Student: The target is an acyl carrier protein from Rhodospirillales, and the binder is a nanobody, numbered sequentially along its chain.
Target sequence: MHTLKRLMNVFSTVLEIDDETTIKNLEYNTIPKWDSVGHMQLIAAIETEFDILMETEQIIDMNCFDMACSILGDHGIDNITRK
Starting nanobody: QVQLQESGGGLVQPGGSLRLSCAASGLTSKYYAMSWYRQAPGKERELVATTLLLRDLSQYADSVKGRFTISRDNAKNTVSLQMNSLKPEDTAVYYCNLRGLASGSVAEYWGQGTQVTVSS

The predicted pose of the binder on its target:
């Protein structure tokens, strides 16, 4: 899935984690790189990759990879190949 | 091409105030996190404050909450750090940082740093 892989790559790049299973099970503030500051950098990276502006509530609620997928879905970004 | 220019450091007495500024040029996107870090002698660089360039959503280190305020001027791509109620432990070199994603990889830029000294 192109959208899922693109999002996985954003998490991997920003949080410096290569293992996809680890990323899928990861939660906010359970590793050093995903603290409050890392969260803001992750948000900026997701917005860059998908050219969206997340709402404040979405930013606050994004505590795991699956929630990030749900937020992209709310912005109409599902299984769509990005150029 | 992206360049960060810091200003506003100096010497101040405890309880005093300083305002740091960081101007970014050469940006190709507005989807960046802009941050202030600081490093005291013999210590690791630590985050002080961060904000998103496009909206008013900011985060602070616990040690500066209530005393420091990060603010943005989107027209100038400038981020400022207002530092009030300064303490000797705030003495450090303060660095501006810009981080975002470009072409599938992290683009990160640092300023050269500005010295803040809080001394009686």
């Amino acid at each position: 899935m192109h959208t899922l892989k693109r999002l996985m790559n954003v998490f991997s790049t920003v949080l410096e984690i290569d293992d996809e299973t680890t990323i899928k099970n990861l939660e906010y503030n359970t590793i050093p790189k995903w603290d409050s500051v890392g969260h803001m950098q992750l948000i900026a990276a997701i917005e860059t990759e998908f050219d969206i502006l997340m709402e404040t509530e979405q930013i606050i609620d994004m505590n795991c990879f699956d929630m990030a997928c749900s937020i992209l879905g709310d912005h109409g970004i599902d299984n769509i190949t990005r150029k | 091409q992206v360049q960060l220019q810091e200003s506003g450091g100096g010497l101040v007495q405890p309880g005093g105030s300083l305002r740091l500024s960081c101007a970014a040029s050469g940006l190709t996107s507005k989807y960046y996190a802009m941050s202030w870090y600081r490093q005291a002698p013999g210590k690791e660089r630590e985050l002080v404050a961060t904000t998103l360039l496009l909206r008013d959503l900011s985060q602070y280190a616990d040690s500066v909450k209530g005393r420091f305020t990060i603010s943005r001027d989107n027209a100038k791509n400038t981020v400022s750090l207002q530092m009030n109620s300064l303490k000797p432990e705030d003495t450090a070199v303060y660095y501006c940082n810009l981080r975002g994603l470009a072409s599938g990889s992290v683009a990160e830029y640092w300023g050269q740093g500005t010295q803040v000294t809080v001394s009686s």
Where does it sit?

Tutor: Mainly along the target's helical stretch from S36 to E49, reaching T13 and V14 on one side and D51, L53 and I59 on the other. All structures here, and all verdicts on binding, are computed rather than measured. Each variant is compared with the baseline, the best design so far.

Student: Is binding worse or better with Y32I and S105Q?

Tutor: Far worse, by prediction. The binder's Y32 in CDR1 only grazes target A44, and S105 in CDR3 only grazes T13. The variant has no reliable pose, and such light contacts don't explain why.

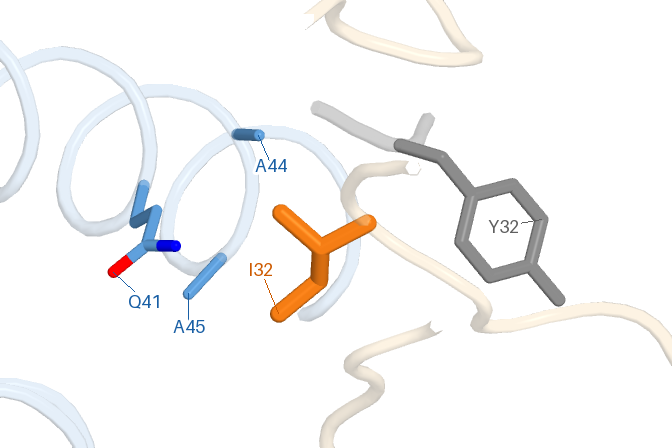
Y32I near target Q41, A44 and A45, with the old side chain gray, the new one orange and target residues blue. Each close-up shows one of several predicted models, with close polar atoms joined by dashes; the text goes by what most predictions agree on, which may be fewer bonds.

Student: Do L57F and R99L make the binder stick better?

Tutor: No, predicted binding is worse. L57 in CDR2 rests on target M40 and I59, while R99 in CDR3 hydrogen-bonds to Q41. With no trustworthy pose for the pair, neither mutation can be singled out.

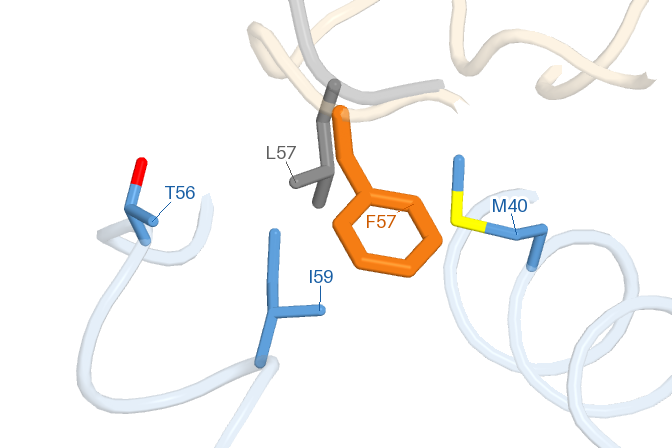
L57F overlaid on the baseline pose, near target M40, T56 and I59.

Student: Do S35L and R55I make the association less stable?

Tutor: Yes, it is predicted to be far less stable, and no clear pose emerges. S35 has no steady target contact, but R55 in CDR2 forms a salt bridge with target E47. Isoleucine cannot pair with that charge, though a larger residue at 35 might also disturb the nanobody itself.

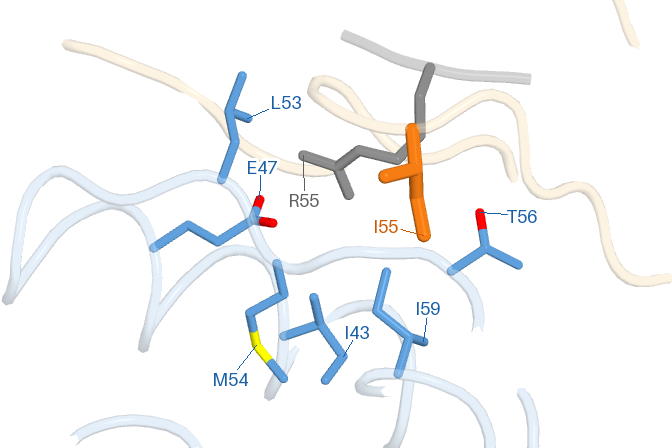
R55I overlaid on the baseline pose, near target E47, L53 and I59.

Student: Are L52K and G104N better or worse for binding?

Tutor: Far worse in the model, with no dependable pose. L52 in CDR2 lies against target M40, a greasy neighbor for a charged lysine. G104 in CDR3 only brushes T13, but replacing glycine can restrict a loop, so either could be responsible.

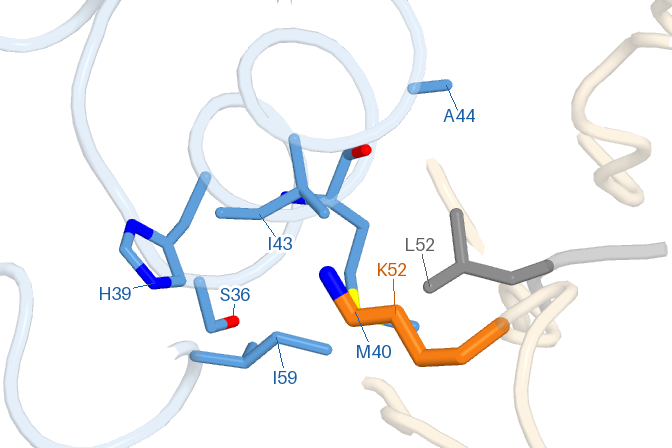
L52K overlaid on the baseline pose, near target M40, I43 and I59.

Student: Would R99L with L101Y improve the grip?

Tutor: No, predicted binding is far worse. The baseline has R99 on target Q41 and L101, also in CDR3, on A45 and T48; the variant cannot be placed reliably. R99L appears in both this loss and an earlier one, but never alone.

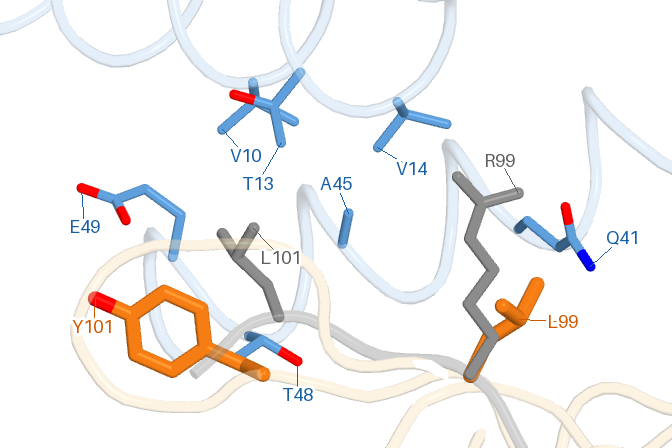
L101Y and R99L overlaid on the baseline pose, near target V14, Q41 and A45.

Student: Do Y31S and L101Y destabilize the complex?

Tutor: No, it is predicted to be far more stable, and this becomes the baseline. Y101 keeps target A45 and spreads onto V10, T13, V14 and E49, a largely nonpolar patch suited to a broad ring. In CDR1, S31 gives up tyrosine's hydrogen bond to D51 but makes one to E47, touches A44 and keeps the backbone bond to T48. Elsewhere, the binder's L52 gains I43, and R55 bonds to the backbone of M54. The gain belongs to the pair.

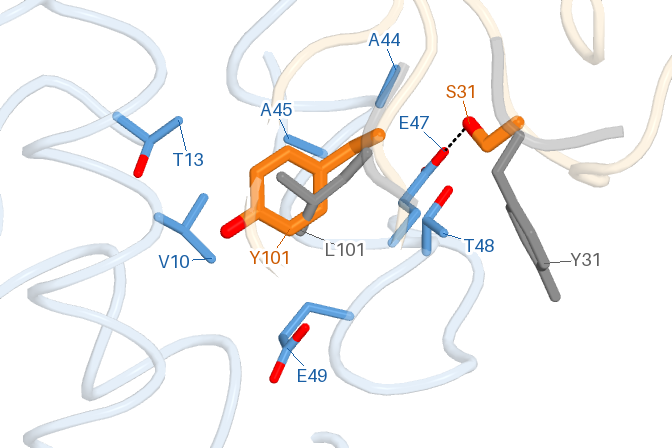
L101Y and Y31S with target V10, T13, A44, A45 and E47.

Student: Is binding worse or better with A33L and Y101K?

Tutor: The prediction is far worse, without a credible pose. A33 in CDR1 sits against target M40, where leucine may lack room. Lysine at 101 would also put a charge where the ring covers V10 and V14.

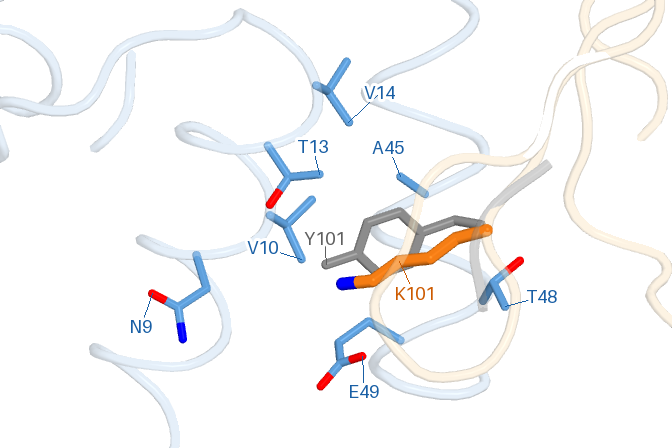
Y101K overlaid on the baseline pose, near target V10, V14, A45 and E49.

Student: Do S29F and S31Y help it stick?

Tutor: No, predicted binding stays roughly level, so the baseline stands. S29 in CDR1 skims target T48, and F29 finds no steady partner. Y31 trades the hydrogen bond to E47 for one to D51 and reaches I52 and L53. Tyrosine being tolerated suggests that Y101 supplied much of the earlier gain, though S29F clouds the comparison.

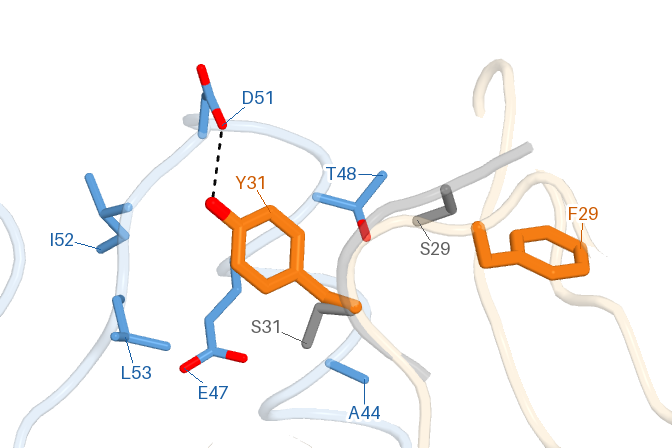
S31Y and S29F with target E47, T48, D51, I52 and L53.

Student: Is the association less stable with L57F and Y101F?

Tutor: No, computed stability rises, and both carry forward. F57 keeps target M40 and I59 and adds T56 and I60, plausibly filling that nonpolar surface better. F101 touches the same residues as tyrosine, so the hydroxyl looks dispensable. The binder's K30 also gains I52 and L53, while L54 and R55 lose L53. Neither mutation is tested alone.

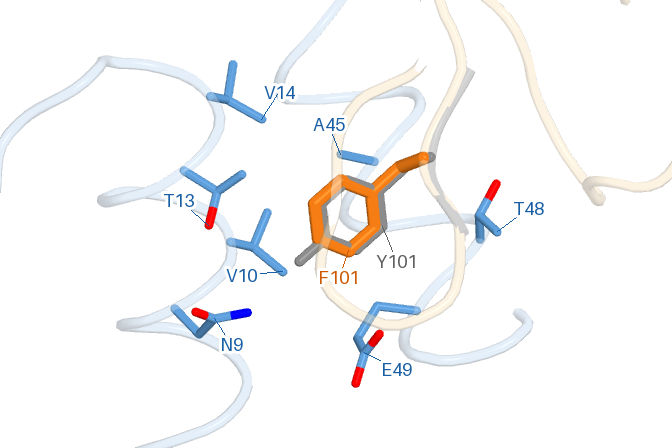
Y101F with target V10, T13, V14, A45 and E49.

Student: Better or worse with F101G?

Tutor: Predicted binding is far worse. Glycine loses the ring's packing on target V10, T13, V14 and E49, and merely grazes A45 and T48. The binder's S29 and K30 lose contacts too. This single mutation suggests that the side chain at 101 anchors the interface.

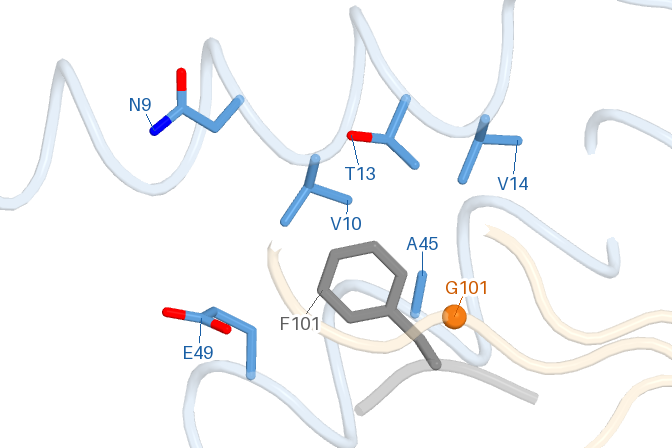
F101G with target V10, T13, V14 and A45.

Student: Does F57W make it stick better?

Tutor: No, modelled binding is far worse. Phenylalanine covers target M40, T56, I59 and I60, whereas tryptophan retains only M40. The larger ring probably cannot settle into the same space.

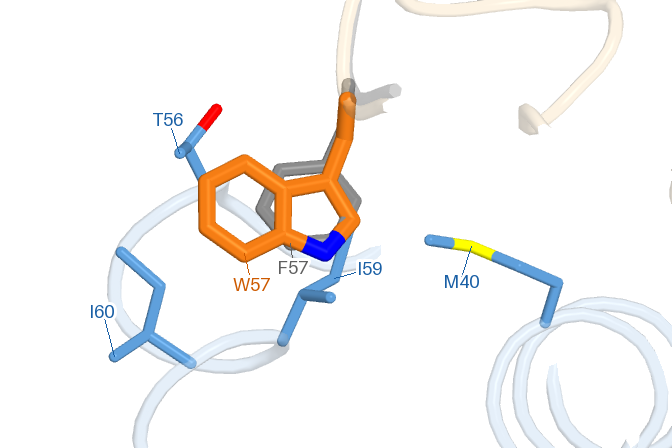
F57W with target M40, T56, I59 and I60.

Student: Does R99V make the association less stable?

Tutor: No, predicted stability improves, making this the baseline. Valine still rests against target Q41 but loses arginine's hydrogen bond, which is apparently expendable. The contacts don't explain the gain; perhaps a compact residue is easier to accommodate than the longer arginine or leucine.

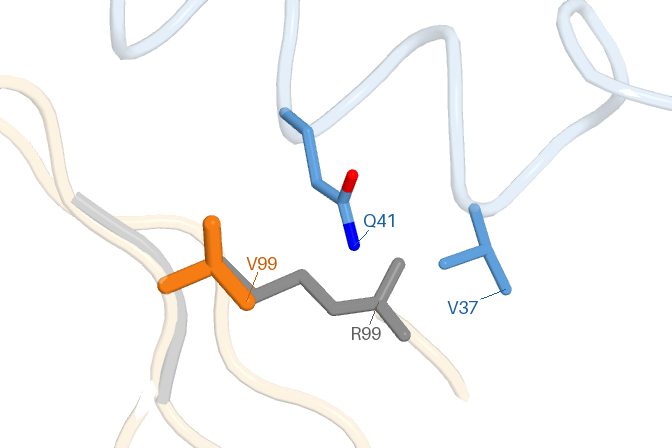
R99V with target V37 and Q41.

Student: Is binding worse or better with F101M?

Tutor: Neither; it is predicted to be about the same, and F101 stays. Methionine keeps target V10, T13 and A45, swapping V14 for T48. A large nonpolar side chain seems sufficient even without a ring.

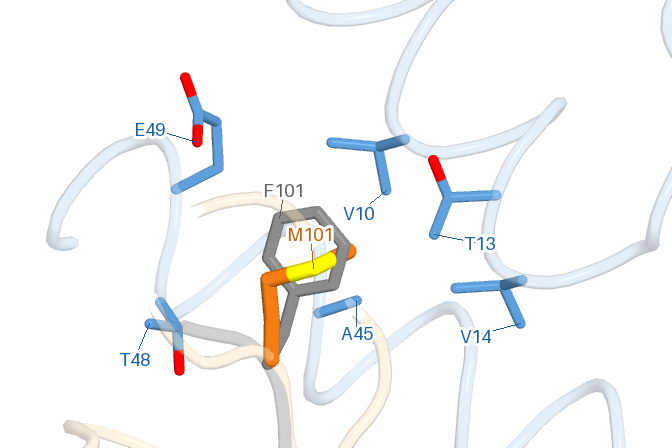
F101M with target V10, T13, V14, A45 and T48.

Student: Would S31D give a tighter hold?

Tutor: No, expected binding is worse. Aspartate keeps target A44 and the backbone bond to T48, but replaces serine's hydrogen bond to E47 with a nearby like charge. Repulsion is the likely cost.

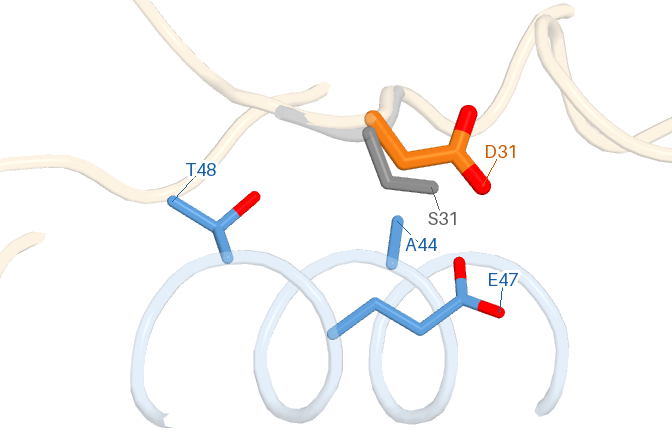
S31D with target A44, E47 and T48.

Student: Do K30L and T50Y destabilize the association?

Tutor: Yes, greatly so in the prediction, leaving no reliable pose. K30 in CDR1 forms a salt bridge with target D51, which leucine cannot. T50 in CDR2 nestles against S36, V37 and M40, where tyrosine may be too bulky. Either could account for it.

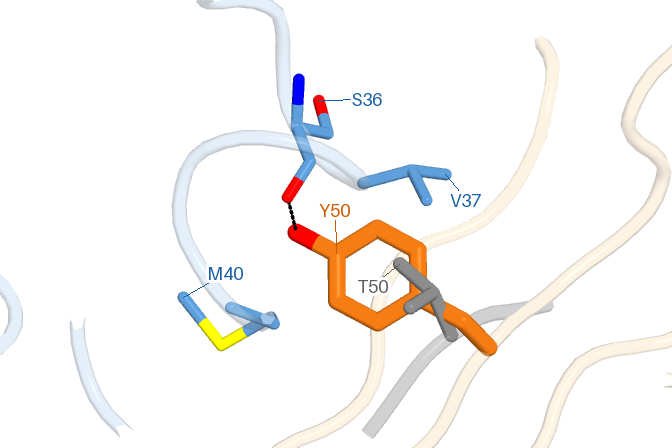
T50Y overlaid on the baseline pose, near target S36, V37 and M40.

Student: Is binding worse or better with S29F and S31N?

Tutor: Far worse, as computed. F29 loses serine's contact with target T48. N31 only brushes A44, E47 and T48, without either hydrogen bond, and the binder's K30 stops packing against D51, I52 and L53. Since F29 was tolerated beside Y31, asparagine is the likelier cause, although it isn't isolated.

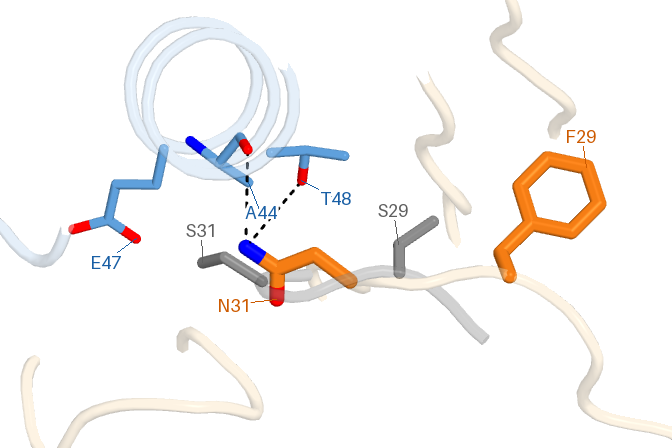
S31N and S29F with target A44, E47 and T48.

Student: Which design is best overall?

Tutor: The one carrying Y31S, L57F, R99V and L101F relative to the start. It is predicted to bind far better, with a confidently modelled interface.
Final sequence: QVQLQESGGGLVQPGGSLRLSCAASGLTSKSYAMSWYRQAPGKERELVATTLLLRDFSQYADSVKGRFTISRDNAKNTVSLQMNSLKPEDTAVYYCNLVGFASGSVAEYWGQGTQVTVSS

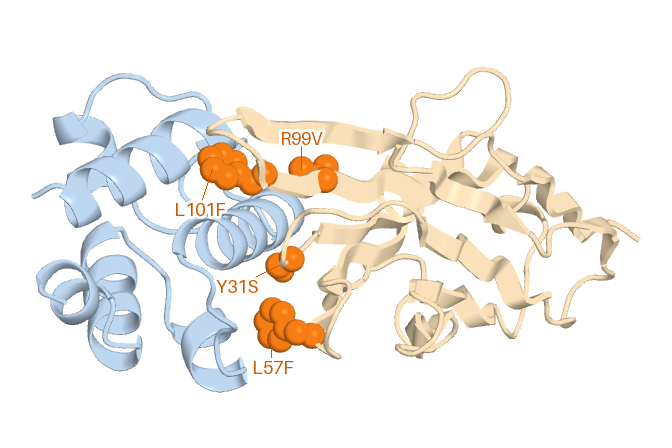
The final complex, with the target pale blue, the binder pale orange and side chains that differ from the start as orange spheres.

Student: What does this target want from a binder?

Tutor: The predictions favor two nonpolar anchors. Binder position 101 needs a large side chain over target V10, T13 and A45: phenylalanine, methionine or tyrosine. Position 57 suits phenylalanine against M40, T56, I59 and I60. Compact valine is preferred to arginine at 99, beside Q41.

At the acidic edge, they favor a residue at 31 that can hydrogen-bond, such as serine to target E47. The best design also keeps the salt bridges from K30 to D51 and R55 to E47, and A33, T50 and L52 around M40, although those positions were changed only in pairs.

They argue against glycine at 101, tryptophan at 57 and aspartate at 31. More tentatively, avoid asparagine at 31, leucine at 99, lysine on the nonpolar patches and extra bulk at 33 or 50.